# Recognition of a pyrophosphokinase surface by a helical minibinder

The surface covered by this binder lies on 2-amino-4-hydroxy-6-hydroxymethyldihydropteridine pyrophosphokinase, a folate-pathway enzyme from Gammaproteobacteria. At its centre, a helix presents alanine and leucine side chains among polar neighbours. On one side lie a short strand, a tryptophan and the end of the chain. On the other, a second helix runs into a loop bearing arginine, proline and aspartate.

Target sequence: MTQVYLGLGSNIEPEHHLALGLARLSQDYPLLAVSPWYRSPAMGFDGPDFINLAVLIECPDDVGTLAADLKQLETEFGRTPDAVKYSSRALDIDILLFGDAVGEFAGLQLPRTDIRQCAFVLRPLLDIHPQGTDPQTGARLADYWPLLASQPLYPVGR

The binder has 65 residues and three helices.

Starting binder sequence: ENYRKIDYKAFENLARLLREAGMNFTVEELAAELQAHFEYKYLLARGNPGDIVAFFKRYRAWRAR

Backbone model:
């Protein structure tokens, strides 16, 4: 069993899709922790706010098998006949950390580079992994936060 | 998983984790949403447009409560 940190995000009815996504994920993997949820503005002309969170799971599979399973799970939230926005991609699930894995696995970079670039990734991850280190660099994940703290990010549900 | 079989113990754990994270969802709400999701996927696979339209009418009414 490997401890895996996942990032979940949605900008299409995000409270609904994230709750549904977590419920669906819980049927396949034990959930050990769920972070507070965070809203951020879309960085475009016309976009609804994103909501992001992090979750810790136990995974019996290798990274390639998990990535394929998560991709399949994402497609379950695809098409709907009566909502164009709902038919696109209502749920994104990314592998942030897969134990201490470093490198490229099944076309994925681990640790995920967004950890060092995006507040909406790092903040929820730190909430459930406050003592975590980056297995690639040896740095504490918390030491990345001052570089990202100016990015707009707002707690949800408080 | 059987696509219609739901593990309710997992929902008890999830509801607790969500509450600790500041989000309040009941086990009943989580189960109802996942059941509706599986029903939609089943109807979509059968490809009957009338059943899909009827499902969305019921689902929207349920969510508007």
């Amino acid at each position: 069993m490997t401890q895996v940190y996942l990032g979940l995000g949605s900008n299409i009815e995000p409270e609904h899709h994230l709750a549904l996504g977590l419920a669906r994920l819980s049927q396949d993997y034990p959930l050990l922790a769920v972070s507070p949820w965070y809203r951020s503005p879309a960085m475009g002309f016309d976009g609804p706010d994103f909501i992001n969170l992090a979750v810790l799971i136990e995974c019996p599979d290798d990274v390639g098998t998990l990535a394929a399973d998560l991709k399949q799970l994402e497609t379950e939230f695809g098409r709907t006949p009566d909502a164009v926005k709902y038919s696109s991609r209502a749920l994104d699930i990314d592998i942030l950390l897969f134990g201490d894995a470093v490198g490229e696995f099944a076309g994925l970079q681990l640790p995920r580079t967004d950890i060092r670039q995006c507040a909406f990734v790092l903040r929820p991850l730190l909430d459930i992994h406050p003592q975590g280190t980056d297995p690639q660099t040896g740095a504490r994940l918390a030491d990345y936060w001052p570089l990202l703290a100016s990015q707009p990010l707002y707690p949800v549900g408080r | 998983e059987n696509y219609r079989k739901i593990d309710y113990k997992a929902f008890e754990n999830l509801a607790r984790l969500l509450r600790e994270a500041g989000m309040n969802f009941t086990v009943e709400e989580l189960a109802a949403e996942l059941q509706a999701h599986f029903e939609y996927k089943y109807l979509l696979a059968r490809g009957n447009p009338g059943d899909i339209v009827a499902f969305f009418k019921r689902y929207r009414a349920w969510r508007a409560r």

All structures and binding effects described here are inferred by computation, and none has been measured. Each mutant is made from, and compared with, the baseline, meaning the best design up to that point. Replacements are always in the binder.

## 1. Ala10Gln

Ala10Gln seems to leave predicted affinity intact. Ala10, in the binder's first helix, rests against target Ser26, and glutamine does the same. The longer side chain offers an amide but finds no hydrogen-bond partner on the target, which may be why it adds nothing. The starting design remains the baseline.

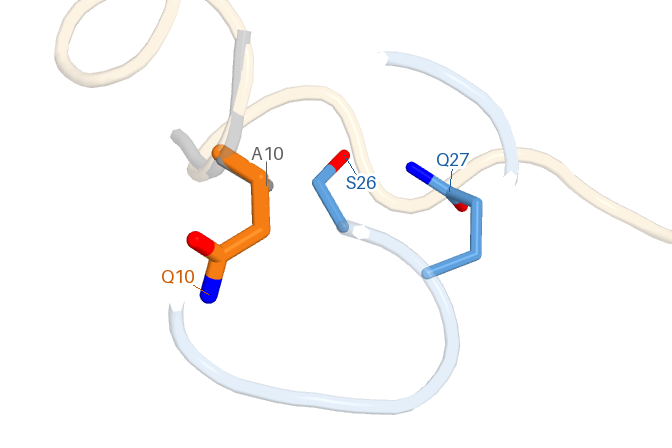
Ala10Gln beside target Ser26 and Gln27, with the old side chain in gray, the new one in orange and target residues in blue. These views use one predicted model apiece and draw its polar contacts as dashes; only those that persist from model to model count as bonds in the text.

## 2. Leu17Lys and Leu30Ile

Here Leu17Lys and Leu30Ile are examined together. Predicted binding is greatly diminished. In the baseline, Leu17 of the first helix lies across target Leu31, Leu32, Ala33 and Val34, while Leu30 of the second helix only grazes target Ala19 and Ala23. The mutant cannot be placed reliably on the target, so its contacts are unknown. Bringing a charge onto the nonpolar strand is a plausible cause, although the two replacements are not separated. Neither is kept.

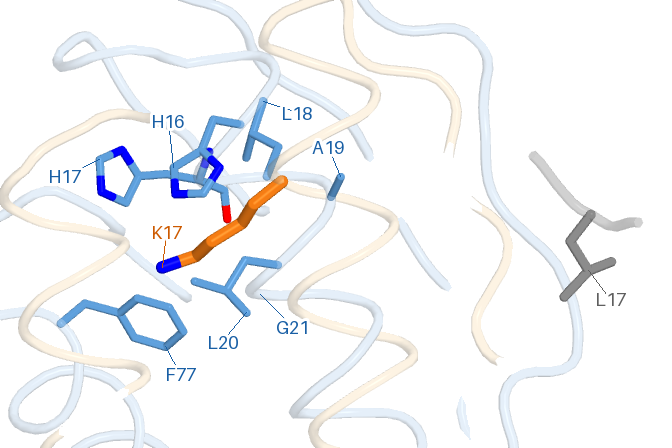
Leu17Lys, with the mutant laid onto the earlier design's pose, shown with target His16 through Gly21 and Phe77.

## 3. Ala21Asp

Per the model, binding after Ala21Asp moves sharply downward from the baseline. Ala21 sits at the end of the binder's first helix, just brushing target Val34, Ser35 and Pro36. No dependable bound arrangement emerges for the aspartate mutant. One inference is that this close approach accommodates a methyl group but leaves a carboxylate too little room or too little water. Alanine stays.

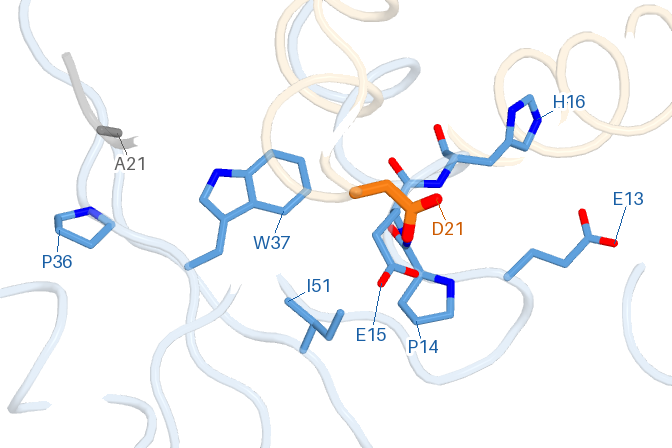
Ala21Asp, superimposed on the earlier design's pose, with target residues including Glu13, Glu15, Pro36 and Trp37.

## 4. Phe56Glu

Carrying Phe56Glu, the binder is predicted to attach more firmly. Phe56, in the third helix, lies against Pro81 and Asp82 of the target loop. Glutamate keeps the proline contact and forms a salt bridge with target Arg79.

Binder Tyr40 also gains a hydrogen bond to that arginine, and binder Lys41 gains one to its backbone. Farther away, binder Leu34 meets target Ala23, while binder Glu33 loses its hydrogen bond to target His16. The benefit probably comes from the polar network around the arginine, whose charge a phenyl ring cannot balance. This mutant becomes the baseline.

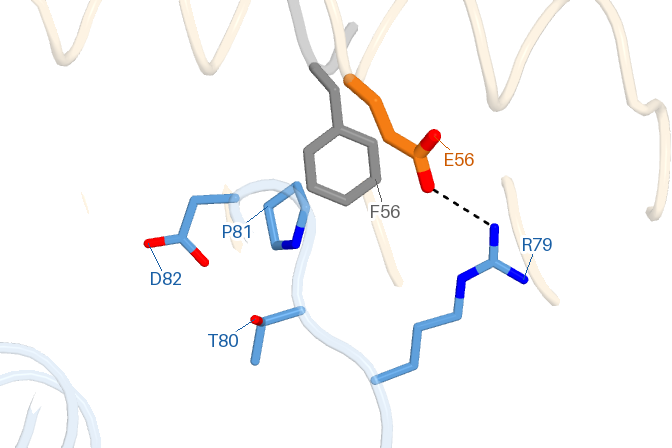
Phe56Glu with target Arg79, Thr80, Pro81 and Asp82.

## 5. Asp7Asn

For Asp7Asn, the computed verdict is neutral for binding. Residue 7, in the loop before the binder's first helix, hydrogen-bonds to target Gln27 through its backbone. Asparagine preserves that bond, as is reasonable for an interaction that does not use the side chain. The baseline is unchanged.

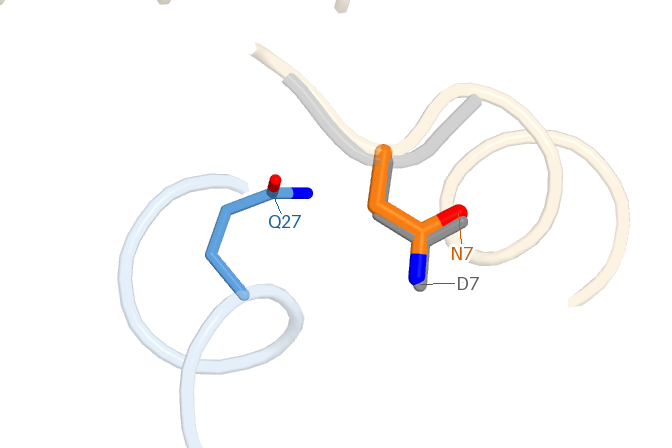
Asp7Asn beside target Gln27.

## 6. Phe55Ser

Given Phe55Ser, the mutant is expected to fall short of the baseline in binding. Phe55 of the third helix leans on target Pro81, whereas serine makes no lasting contact. Binder Leu34 also loses touch with target Leu20 and Ala23, and binder Tyr40 loses its hydrogen bond to target Arg79, although binder Glu33 regains its bond to target His16. Aromatic rings pair well with proline, and this one may help seat the wider interface. Phenylalanine is retained.

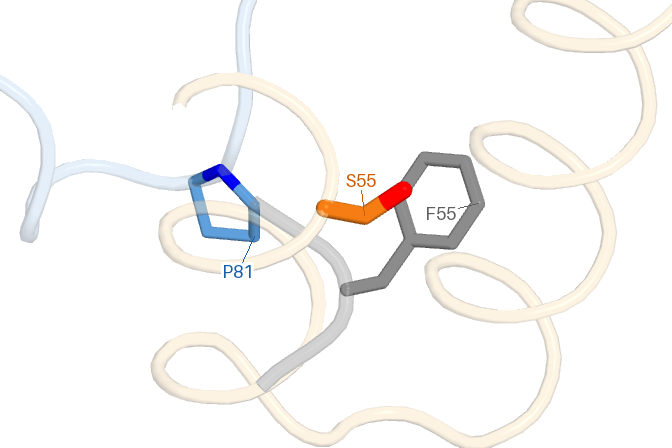
Phe55Ser beside target Pro81.

## 7. Leu30Met

Leu30Met appears to leave modelled affinity where it was. Leucine only skims target Ala19 and Ala23, and methionine finds no consistent partner. Binder Ala21 gains contact with target Val34, while binder Met23 and Asn24 give up interactions at the target's terminal Gly157 and Arg158. Position 30 seems peripheral in this setting, and the replacement is not carried forward.

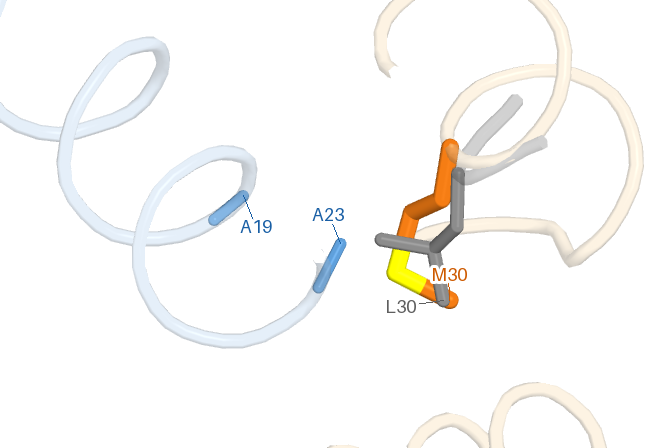
Leu30Met with target Ala19 and Ala23.

## 8. Met23Glu

Here Met23Glu is examined, and predicted binding is essentially unaffected. Met23, in the loop between the binder's first two helices, touches target Trp37, Val156, Gly157 and Arg158. Glutamate retains only the tryptophan contact. Binder Asn24 loses its hydrogen bonds with target Arg158, while binder Ala21 settles against target Val34. Chain ends are often mobile, which may explain why contacts there can be lost so cheaply. The baseline keeps methionine.

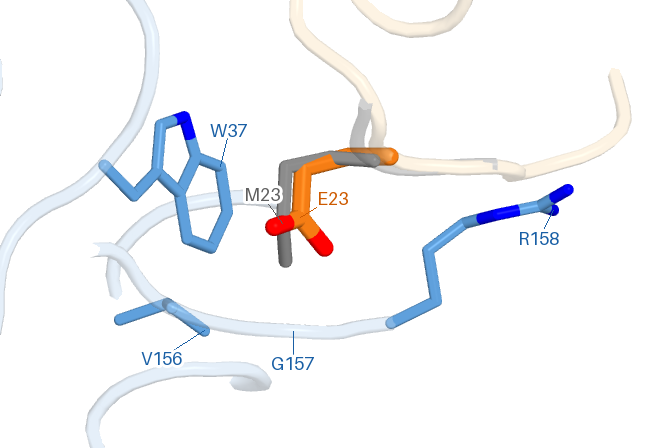
Met23Glu with target Trp37, Val156, Gly157 and Arg158.

## 9. Phe11Tyr and Glu56Asp

After Phe11Tyr and Glu56Asp, modelled binding moves downward. At position 11 in the first helix, tyrosine meets target Ala23 as phenylalanine does. At position 56, aspartate loses both the salt bridge to target Arg79 and the contact with target Pro81. Binder Tyr40 also lets go of the arginine, and binder Glu33 trades packing against target His16 for a hydrogen bond.

Aspartate is one methylene shorter than glutamate, so inadequate reach is a likely explanation, though a cost from the tyrosine cannot be excluded. Both replacements are set aside.

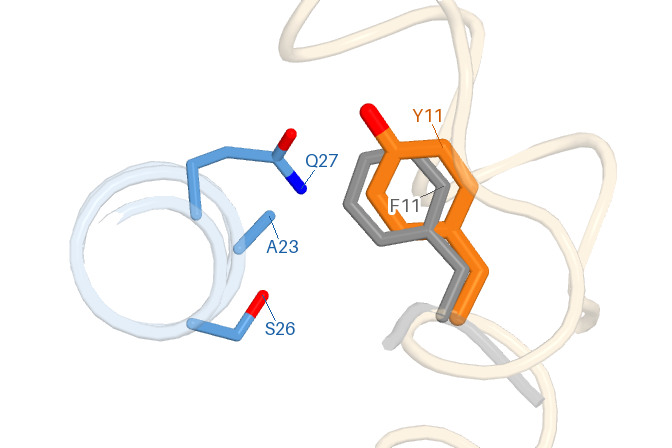
Phe11Tyr with target Ala23, Ser26 and Gln27.

## 10. Asn13Ile and His37Trp

Carrying Asn13Ile and His37Trp, the binder is expected to attach with about equal firmness. Asn13 of the first helix hydrogen-bonds to the backbone of target Leu31, a residue that isoleucine merely brushes. His37 of the second helix sits against target Leu20, Glu76 and Phe77 and hydrogen-bonds to the glutamate. Tryptophan keeps these interactions and extends to target Thr80 and Pro81, while binder Leu34 loses contact with target Leu20. A gain may offset a loss, or both replacements may matter little. Neither is adopted.

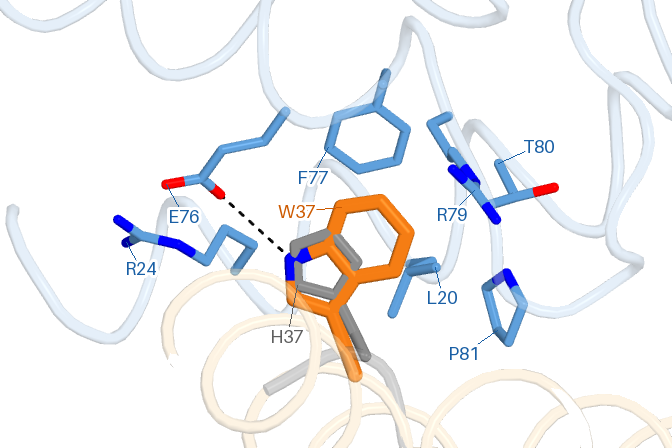
His37Trp with target residues including Leu20, Glu76, Phe77, Thr80 and Pro81.

## 11. Ile6Val and Lys41Gln

Together, Ile6Val and Lys41Gln are computed to stabilize binding. Residue 6, in the binder's opening loop, makes only glancing contact with target Gln27 in either form. In the second helix, Gln41 keeps the lysine's packing against target Glu76 and its hydrogen bond to that residue's backbone, but drops the bond to the backbone of target Arg79.

Elsewhere, binder Ala21, Leu30 and Phe38 gain contacts with target Val34, Ala19 and Gln27, respectively, as some interactions with target Arg158 lapse. Removing a positive charge near target Arg79 may help, as may closer seating on the central helix, but neither replacement can be credited alone. Both enter the baseline, joining Phe56Glu.

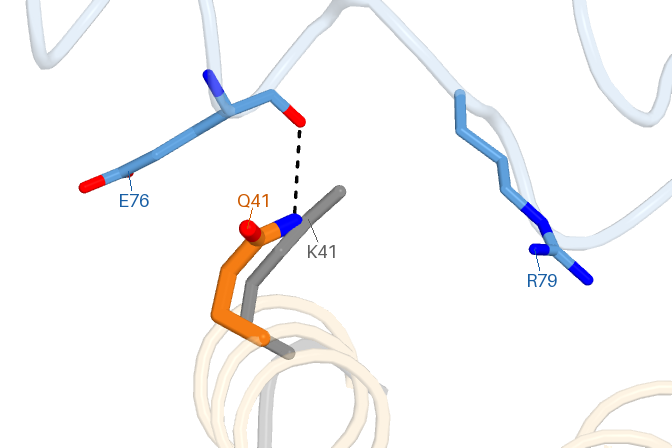
Lys41Gln with target Glu76 and Arg79.

## 12. Tyr59Lys

With Tyr59Lys, the mutant is expected to bind less well than the baseline. Tyr59 of the third helix covers target Pro81 and Asp82, while lysine holds no persistent contact. Binder Phe55 also leaves the proline, binder His37 leaves target Leu20, and binder Tyr40 loses its hydrogen bond to target Arg79. A flexible, charged chain is apparently a poor substitute for a broad ring here, even with an aspartate nearby. Tyrosine stays.

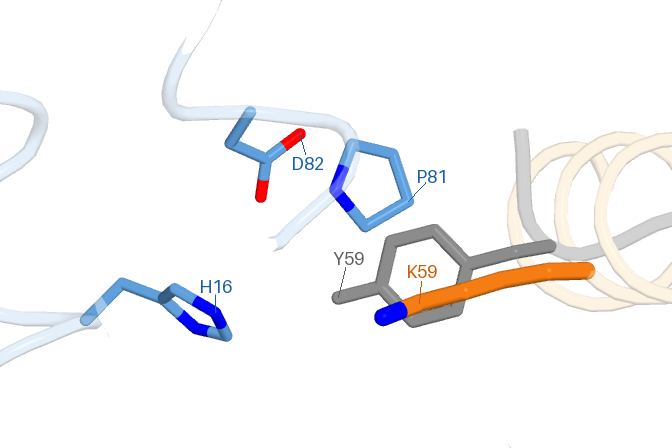
Tyr59Lys with target His16, Pro81 and Asp82.

## 13. Val53Glu

Val53Glu seems to make no real difference to predicted affinity. Neither side chain at this third-helix position engages the target steadily, so the added charge probably remains in solvent. The baseline stands.

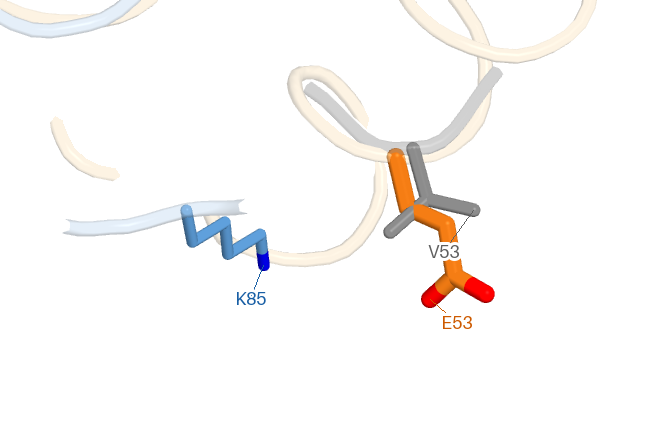
Val53Glu shown with target Lys85.

## 14. Ala10Pro

Here Ala10Pro is examined. Computed binding is about the same. Proline rests on target Ser26 as alanine does, and new contacts join binder Met23 to target Glu15, and binder Tyr59 and Arg63 to target His16, without evident benefit. Proline often disrupts helices, but is probably tolerated here because it falls near the start of one. Alanine is retained.

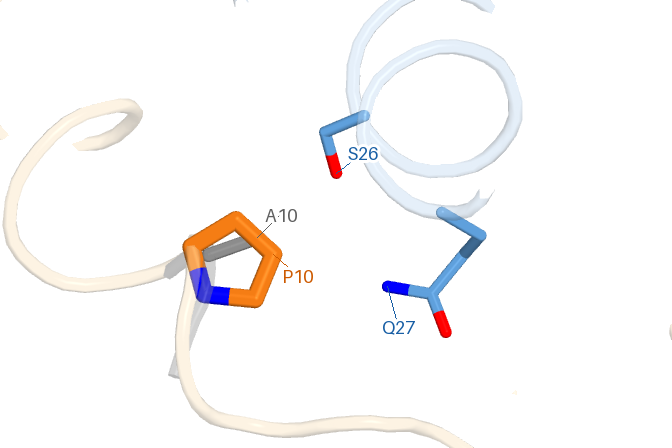
Ala10Pro with target Ser26 and Gln27.

## 15. Leu34Glu

Per the model, Leu34Glu shifts binding downward. Leu34 of the second helix nests among Leu20, Ala23, Arg24 and Gln27 of the target's central helix. Glutamate only skims the leucine and arginine, forming no salt bridge. Binder Arg4 loses its bonds to target Gln27 and Asp28, and binder Ala21 parts from target Val34. New contacts made elsewhere with target Gln27 and Arg158 do not compensate. The site appears to reward nonpolar packing despite its arginine, and leucine is kept.

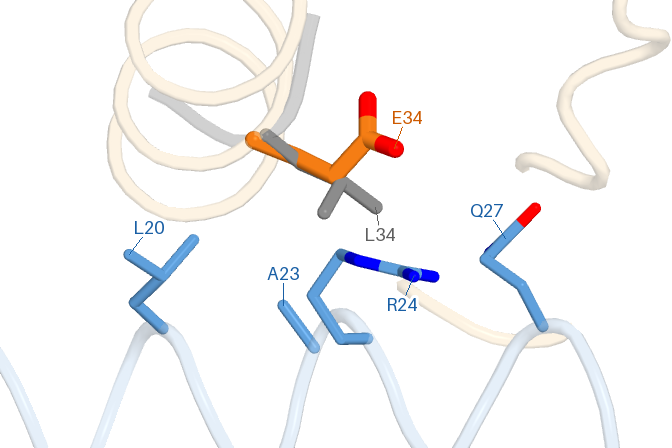
Leu34Glu with target Leu20, Ala23, Arg24 and Gln27.

## 16. Phe11Ile

Carrying Phe11Ile, the binder is predicted to hold the target more firmly. Both side chains reach from the first helix to target Ala23. Binder Met23 and Asn24 recover interactions with target Arg158, while binder Ala21 loses contact with target Val34. Similar exchanges accompany other outcomes, so the contacts do not explain the gain. A compact aliphatic group may simply fit better than a ring. The replacement joins the baseline.

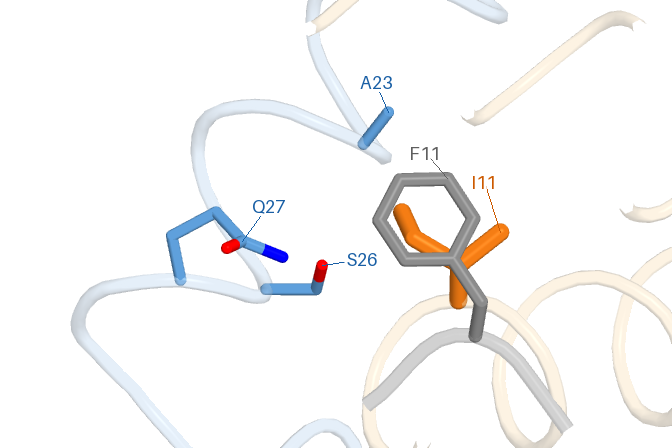
Phe11Ile with target Ala23, Ser26 and Gln27.

## The resulting design and the target's preferences

The best design is mutant 16, which combines Ile6Val, Phe11Ile, Lys41Gln and Phe56Glu. It is predicted to bind far better than the starting design, and its interface is modelled with confidence.

Final binder sequence: ENYRKVDYKAIENLARLLREAGMNFTVEELAAELQAHFEYQYLLARGNPGDIVAFEKRYRAWRAR

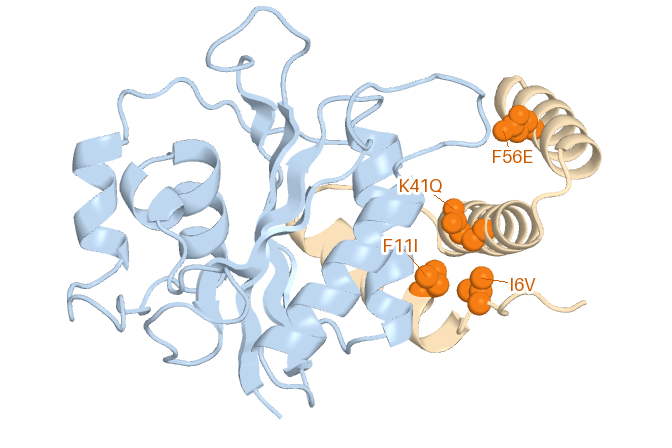
The whole final complex, with the target in pale blue, the binder in pale orange and side chains that differ from the start as orange spheres.

Over the target's central helix and strand, the predictions favor nonpolar binder side chains: isoleucine at position 11, leucine at 34, probably leucine at 17, and a small residue such as alanine at 21. Binder Leu14, Leu18, Phe25 and Phe38 extend this face, though they are not varied.

At the target loop, the predictions favor aromatic rings at binder positions 55 and 59 against target Pro81, and a glutamate at 56 that reaches target Arg79 alongside binder Tyr40. Glutamine at binder position 41 is favored in combination with valine at 6. Binder positions 7, 10, 23, 30 and 53 accept the single replacements tried with little predicted effect.

The changes to avoid, on these predictions, are charges at binder positions 21 and 34 and probably 17, the exchange of the rings at 55 and 59 for small or flexible polar groups, and probably an acid at 56 too short to reach the target's arginine.